Reading mutations in an antibody against a pyruvate dehydrogenase subunit

The target is the dihydrolipoyllysine-residue acetyltransferase component of a bacterial pyruvate dehydrogenase complex, apparently one domain of it.

Target sequence: MATTDVIMPQLGFDMEEGTIQRWLKQEGDHVERGEALAEVETEKVTLQVESYSTGTLTKIIKGEGETVPVGEKIGEIDEE

The binder is an antibody Fv that starts as: VH: EVQLQQSGPELVKPGASVKVSCKASGYNFLVYALYWVKQNHGESLEWIAYILPLPTEAFYNQKFQGKATVTLDKSSSTAFMHLNSLTSEDSAVYYCARSTGRDSFWGQGTLVTVSA VL: QAVVTQESALTTSPGETVTLTCRSSTGDIAKDYTVNWVQEKPDHLFSGLIGVKGRRYPGVPARFSGSLTGDKAVLTITGAQTEDEAIYFCALSTLFYAVFGGGTKLTVL

Predicted structure:
């Protein structure tokens, strides 16, 4: 049992930040490693943030419409 | 402190292959892209490829499609670039870099010399 | 693919202000690209200088500044110093690719 941070990843050249367009999962949902958690827009391109781990998405810290710098925490997963 | 440590110089014959490594430390390897850049005879720079750690996915400059293959090993925080079918035109210094809109870190470079 | 053009060489003196330019053959730099400036000192020592929106990277001296207008990006060194003698590259990128300029060799005499 461990808590893993969901971090805004770098998804392209010189990406500074991303805007969360939507979460594809809700707090309490089971998620598998590699499963898409959120859609993020940068430079008019929508990309997906995937889970590092299998477990439960327990917190959504940054919501839809928020612009978040690369490297900042956007949620939490409790690992199985 | 962010560091990118590249493997040492390579002297190889035409037609051979080489694998350059880039070991990352001082940051969360899974969050940031790594880039590969070629410096031709100490002058011009060309972007070769970048690789995203999660999901693992590589993107190539079309000029290097088929020449370069980039991979990574998440457990050792190390990226690799494989160059195949080497010719004298591949003799260059190769860099890995982690570059965002907010910071930039470069490896020390790896000299590849292709000589008959 | 865009051609990125820089002055091949510039000479300045300590204390002078010097400007280096970076132009794209296609598109409006300010609108279409992210611009980065990179410094190469002797023995292939590369350092990032200026990134998105003209921001200095951590540790970069305040004498370096970046700006964008229409079809050009400008790196300004206000009060050049002898250690600023280097080759300066601009890089223009989209999310999908990057193109380097040919580099400007700055001599400080």
């Amino acid at each position: 049992m461990a808590t893993t941070d969901v971090i805004m990843p770098q998804l392209g050249f010189d990406m500074e930040e991303g805007t969360i367009q939507r979460w594809l999962k809700q707090e309490g949902d089971h998620v598998e490693r590699g499963e898409a958690l959120a859609e993020v827009e940068t430079e008019k391109v929508t990309l997906q943030v995937e889970s590092y781990s299998t477990g439960t998405l327990t917190k959504i810290i940054k919501g839809e419409g928020e612009t978040v710098p690369v490297g900042e925490k956007i949620g939490e997963i409790d690992e199985e | 402190e962010v560091q990118l440590q590249q493997s040492g110089p390579e002297l190889v014959k035409p037609g051979a292959s080489v694998k350059v490594s880039c070991k990352a430390s001082g940051y969360n390897f899974l969050v940031y892209a790594l880039y590969w850049v070629k410096q031709n005879h100490g002058e011009s720079l060309e972007w070769i490829a970048y690789i995203l750690p999660l999901p693992t996915e590589a993107f190539y400059n079309q000029k290097f499609q088929g020449k370069a293959t980039v991979t990574l090993d998440k457990s050792s925080s190390t990226a690799f670039m494989h160059l195949n079918s080497l010719t004298s035109e591949d003799s260059a210094v190769y860099y890995c870099a982690r570059s965002t809109g907010r910071d930039s870190f470069w490896g020390q470079g790896t000299l590849v010399t292709v000589s008959a | 693919q865009a051609v990125v053009t820089q002055e091949s060489a510039l000479t300045t003196s300590p204390g002078e202000t010097v400007t280096l330019t970076c132009r794209s053959s296609t598109g409006d730099i300010a609108k279409d690209y992210t611009v980065n400036w990179v410094q190469e000192k002797p023995d292939h020592l590369f350092s990032g200088l200026i990134g998105v929106k003209g921001r200095r990277y951590p540790g970069v001296p305040a004498r370096f500044s970046g700006s964008l207008t229409g079809d050009k990006a400008v790196l300004t060194i206000t009060g050049a110093q002898t250690e600023d003698e280097a080759i300066y590259f601009c890089a223009l990128s989209t999310l999908f690719y990057a193109v380097f300029g040919g580099g400007t060799k700055l001599t400080v005499l």

The site centers on the target loop from M8 to E16, with the T42 to V45 loop, Y52 and V70 around it. Binder residues carry HC or LC for heavy or light chain, and unprefixed residues are the target's. Numbering is sequential along each chain and follows no antibody scheme.

All structures and binding outcomes here are predictions from modeling, not measurements. Each variant is built on and compared with the reference, the best design so far.

Problem. Is HC T100Y + HC R102W + LC R55Y + LC S93M predicted to bind more strongly than the reference, or more weakly?

Solution. More weakly, so the reference stays. In the reference, both arginines form salt bridges with E16, LC S93 hydrogen bonds to D14, and HC T100 only grazes the loop. The variant has no reliable pose, but bulky neutral residues plausibly suit this acidic patch poorly.

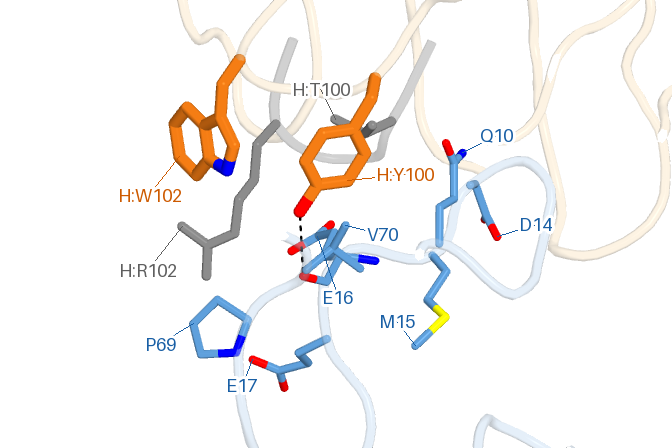
HC T100Y + HC R102W near D14, M15 and E16, with old side chains gray, new ones orange and target residues blue. Dashes in these pictures mark polar contacts in a single prediction; the discussion ignores those that don't recur across predictions.

Problem. Classify the predicted effect of HC Y32K + LC F96Y on affinity: enhancing, neutral, or detrimental?

Solution. Strongly detrimental, and both are dropped. The original rings rest on V70 and V45, respectively. Added charge or polarity may disturb those nonpolar contacts, though the model cannot place the variant confidently.

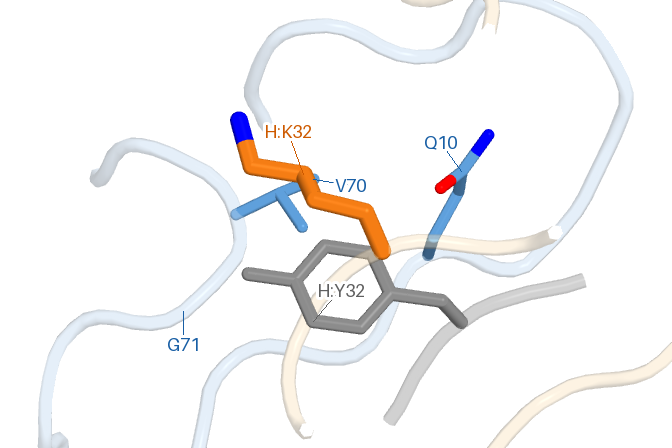
HC Y32K beside Q10, V70 and G71.

Problem. Could HC Y32L + HC G101A weaken predicted binding?

Solution. Yes, greatly, and the reference stands. The mutations replace the ring against V70 and the glycine whose backbone bonds to that of D14. With no dependable pose, the cause is unclear, though both variants lacking a ring at HC 32 fare badly.

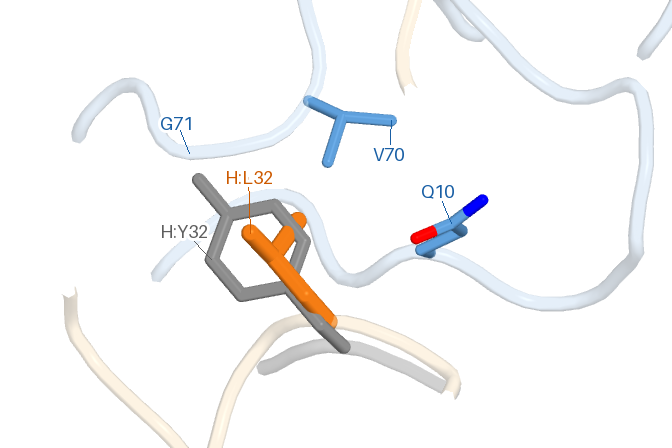
HC Y32L beside Q10, V70 and G71.

Problem. Which better describes HC Y50P + HC G101N in the model: a stronger binder or a weaker one?

Solution. A weaker one, which is set aside. HC Y50 covers G12 and F13, a surface proline probably cannot span, and the glycine bonded to D14 also changes. The pose is too uncertain to separate their effects.

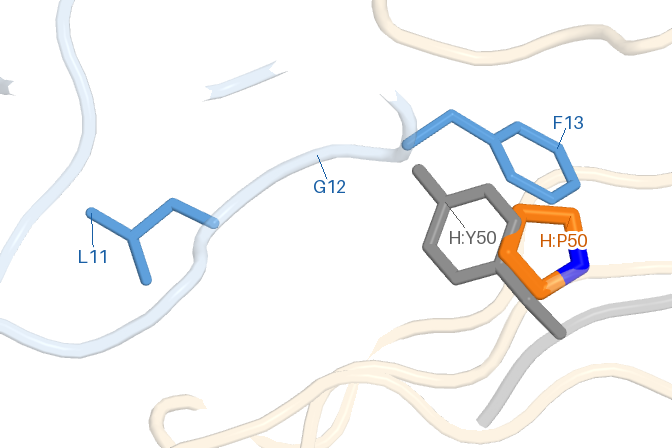
HC Y50P near L11, G12 and F13.

Problem. Is LC R55H expected to be enhancing, neutral, or detrimental?

Solution. Neutral, so arginine stays. Histidine gives up the salt bridge and only brushes E16. Meanwhile, a backbone bond between HC T100 and E16 replaces that between HC G101 and D14. The bridge seems dispensable, perhaps because HC R102 also pairs with E16.

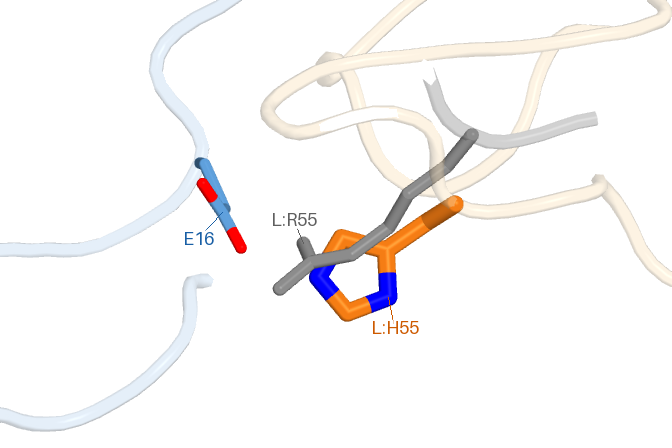
LC R55H next to E16.

Problem. Could HC V31H + LC T94S lower the computed affinity?

Solution. Yes, it does, and neither is kept. Histidine preserves valine's contact with I7 and backbone bond to Q10, while serine loses threonine's faint touch on E43. Neighboring LC L95 lets go of T42 and E43, which may outweigh a new backbone bond from HC G101 to M15.

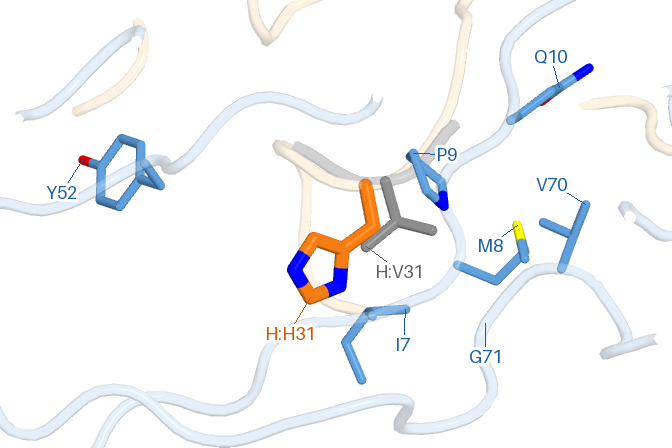
HC V31H among I7, P9 and Q10.

Problem. Is HC Y32W + HC G101D modeled as a stronger binder or a weaker one?

Solution. A weaker one, leaving the reference unchanged. Tryptophan keeps V70 and also reaches Q10. Aspartate, however, loses glycine's backbone bond to D14 and sits close to the like-charged E16, while HC Y35 and HC S99 lose their bonds to D14. Repulsion is a plausible cause.

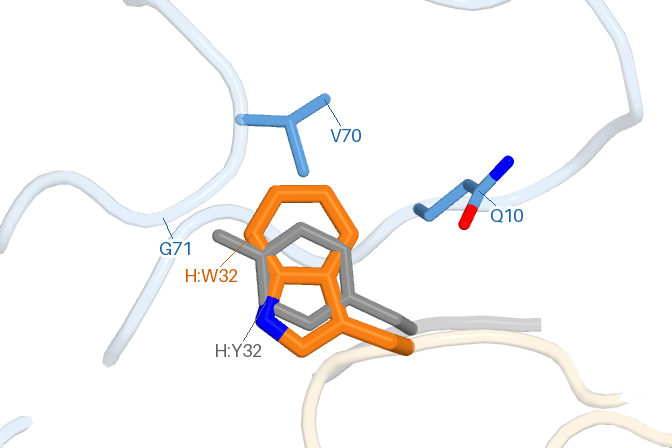
HC Y32W beside Q10, V70 and G71.

Problem. How does the model classify HC G101P + LC S93K: enhancing, neutral, or detrimental?

Solution. Enhancing, and this becomes the reference. Proline trades glycine's backbone bond for packing along D14, M15 and E16, and may stiffen CDR-H3. Lysine keeps serine's contact with F13 but not its bond to D14. HC Y50 gains bonds to the G12 and F13 backbone, while HC Y35 and HC S99 lose theirs to D14. Either mutation could drive the gain.

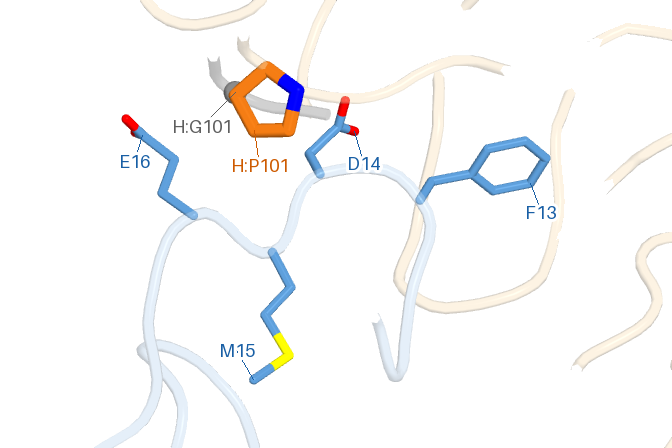
HC G101P along D14, M15 and E16.

Problem. Could HC A33R + HC P101E weaken the predicted interaction?

Solution. Yes, severely, so both are discarded. No trustworthy pose emerges. Arginine may crowd the spot where the HC A33 backbone bonds to Q10, and glutamate would replace proline's packing with a negative charge near D14 and E16.

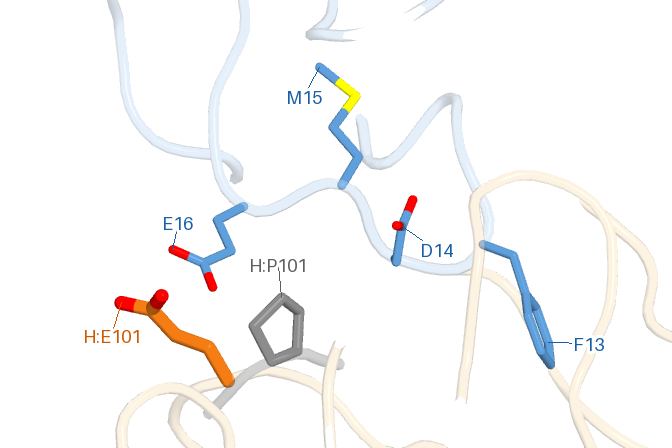
HC P101E near D14, M15 and E16.

Problem. Should LC T34H + LC R55H bind more strongly or more weakly in the model?

Solution. Neither; it is about equivalent and is not adopted. LC H34 still leans on D14 but moves its hydrogen bond from D14 to E43. LC H55 loses the E16 salt bridge, again without evident cost, though new packing by LC L95 on T42 and LC F96 on L47 may compensate.

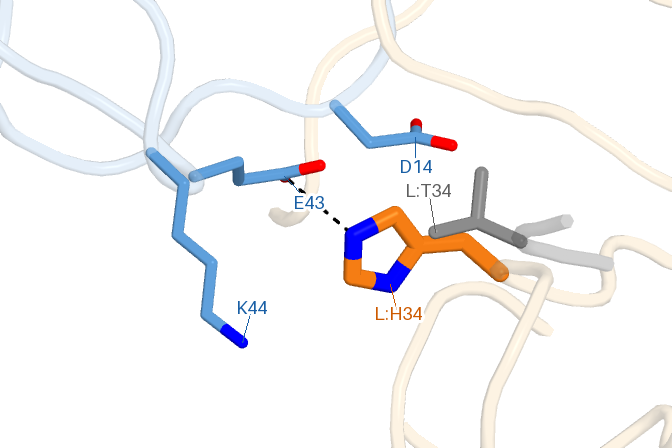
LC T34H near D14, E43 and K44.

Problem. Classify the computed effect of HC L30M + HC Y50R: enhancing, neutral, or detrimental?

Solution. Detrimental, so the reference holds. Methionine meets Y52 as leucine does. Arginine still covers G12 and F13, but its hydrogen bonds shift from their backbone to that of Q10 and L11, and LC F96 loses G12. A flat ring may fit this turn better.

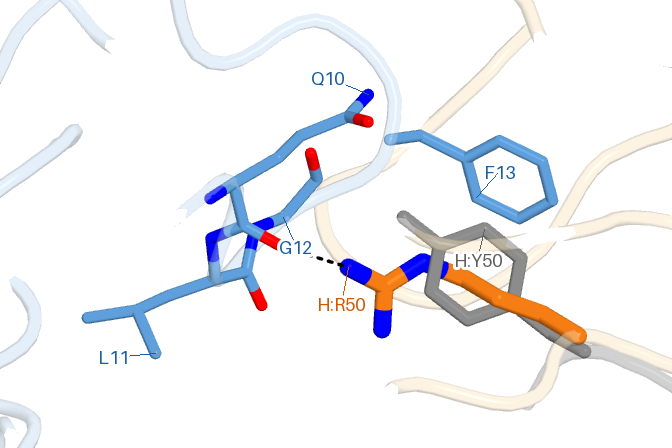
HC Y50R beside Q10, L11, G12 and F13.

Problem. Could HC L30I + LC T34S weaken modeled binding?

Solution. Unlikely; it is predicted to strengthen it and becomes the reference. Isoleucine keeps the Y52 contact, and serine keeps threonine's bond to D14 without the packing. HC W47 slips off F13. These contacts do not explain the gain.

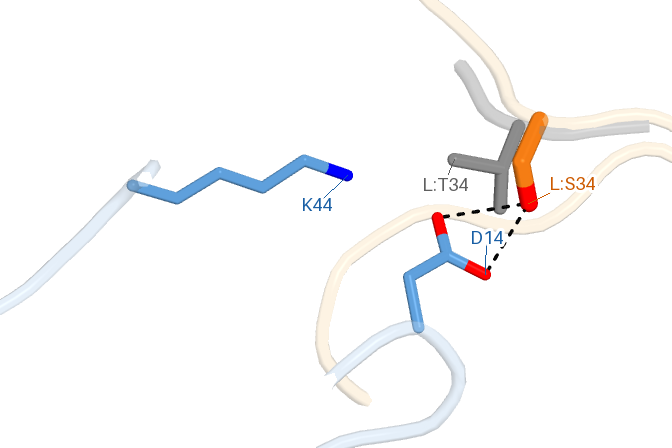
LC T34S near D14 and K44.

Problem. Is HC P53V + HC S99N + LC L95Q + LC Y97T predicted to be a stronger binder or a weaker one?

Solution. A stronger one, and all four carry forward. Glutamine gives up leucine's packing on G12 and V45, keeps the backbone bond to F13, and adds hydrogen bonds to T42 and the L11 backbone. Asparagine retains the backbone bond to Q10 and touches F13. HC 53 and LC 97 make little or no contact before or after. LC K93 now forms a salt bridge with D14. The added polar pairing plausibly helps, but no mutation is isolated.

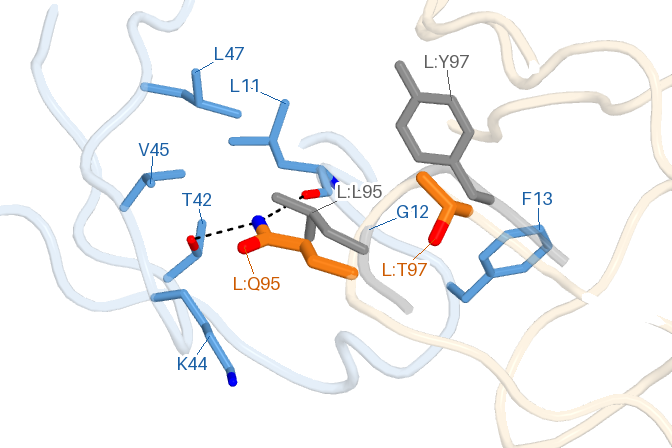
LC L95Q + LC Y97T near L11, F13, T42 and V45.

Problem. Is HC T100V + HC P101E + LC V52A + LC F96L expected to be enhancing, neutral, or detrimental?

Solution. Strongly detrimental, and none is retained. HC V100 settles against Q10, but glutamate keeps only E16 of proline's partners. Alanine loses valine's contact with D14, and leucine loses phenylalanine's hold on G12, V45 and L47. Lost packing and an acid facing an acid probably both hurt.

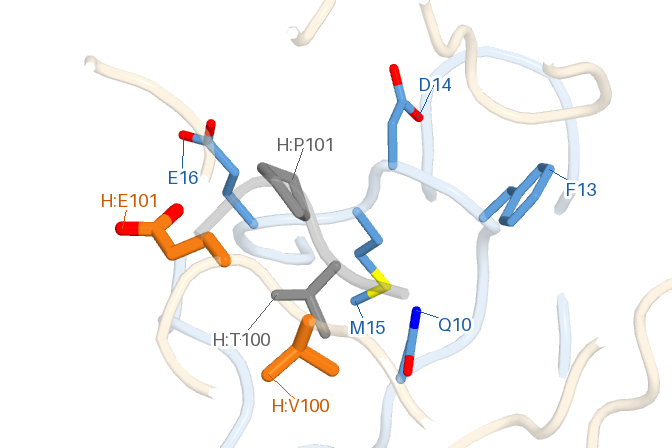
HC T100V + HC P101E near Q10, D14, M15 and E16.

Problem. Could HC E57L reduce predicted affinity?

Solution. Unlikely; the model favors it, making it the reference. Both side chains merely skim L47, so contacts offer little explanation. Removing a negative charge near a nonpolar residue on an acidic target may be what helps.

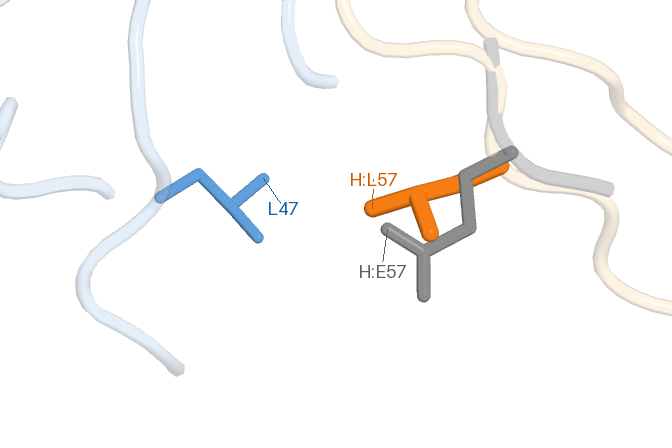
HC E57L near L47.

Problem. Which better describes HC Y50S + HC T100N in the model: a stronger binder or a weaker one?

Solution. A weaker one, so the reference remains. Serine still touches F13 but loses tyrosine's packing on G12 and its bonds to Q10 and the G12 and F13 backbone. HC 100 stays marginal, and a new salt bridge between LC K53 and E16 does not make up the difference. The missing tyrosine is the likelier cause.

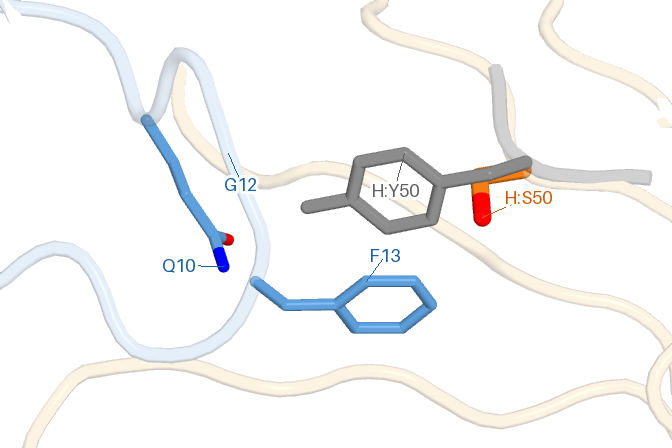
HC Y50S beside Q10, G12 and F13.

The best design carries HC L30I + HC P53V + HC E57L + HC S99N + HC G101P + LC T34S + LC S93K + LC L95Q + LC Y97T. It has a confidently modeled interface and is predicted to bind far better than the start.

Final sequence: VH: EVQLQQSGPELVKPGASVKVSCKASGYNFIVYALYWVKQNHGESLEWIAYILVLPTLAFYNQKFQGKATVTLDKSSSTAFMHLNSLTSEDSAVYYCARNTPRDSFWGQGTLVTVSA VL: QAVVTQESALTTSPGETVTLTCRSSTGDIAKDYSVNWVQEKPDHLFSGLIGVKGRRYPGVPARFSGSLTGDKAVLTITGAQTEDEAIYFCALKTQFTAVFGGGTKLTVL

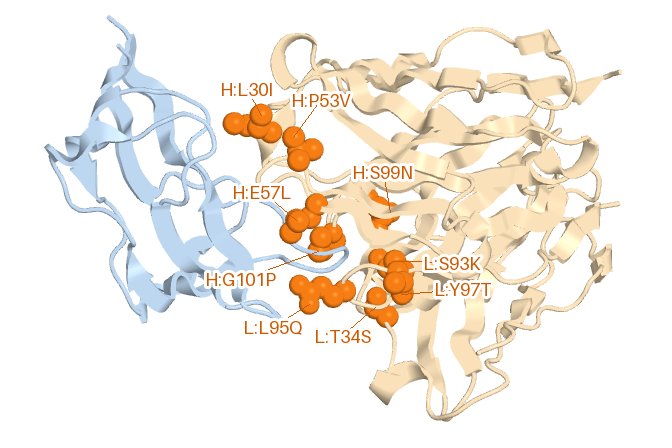
The final complex, with the target pale blue, the binder pale orange and changed side chains as orange spheres.

The predictions favor a binder that wraps the loop from Q10 to E16. Backbone bonds from HC 31, HC 33 and HC 99 hold Q10, while tyrosines at HC 35 and HC 50 meet F13, the latter also bonding to the loop's backbone. Proline at HC 101 lies along D14 to E16, serine at LC 34 and lysine at LC 93 pair with D14, and glutamine at LC 95 links this loop to T42. Around the rim, the favored side chains are tyrosine at HC 32 on V70, phenylalanine at LC 96 on V45 and L47, isoleucine at HC 30 on Y52, and leucine at HC 57.

The predictions disfavor acids at HC 101 and replacements for the rings at HC 32, HC 50 and LC 96, although these lessons come from combined mutations. The salt bridge from LC 55 to E16 appears optional.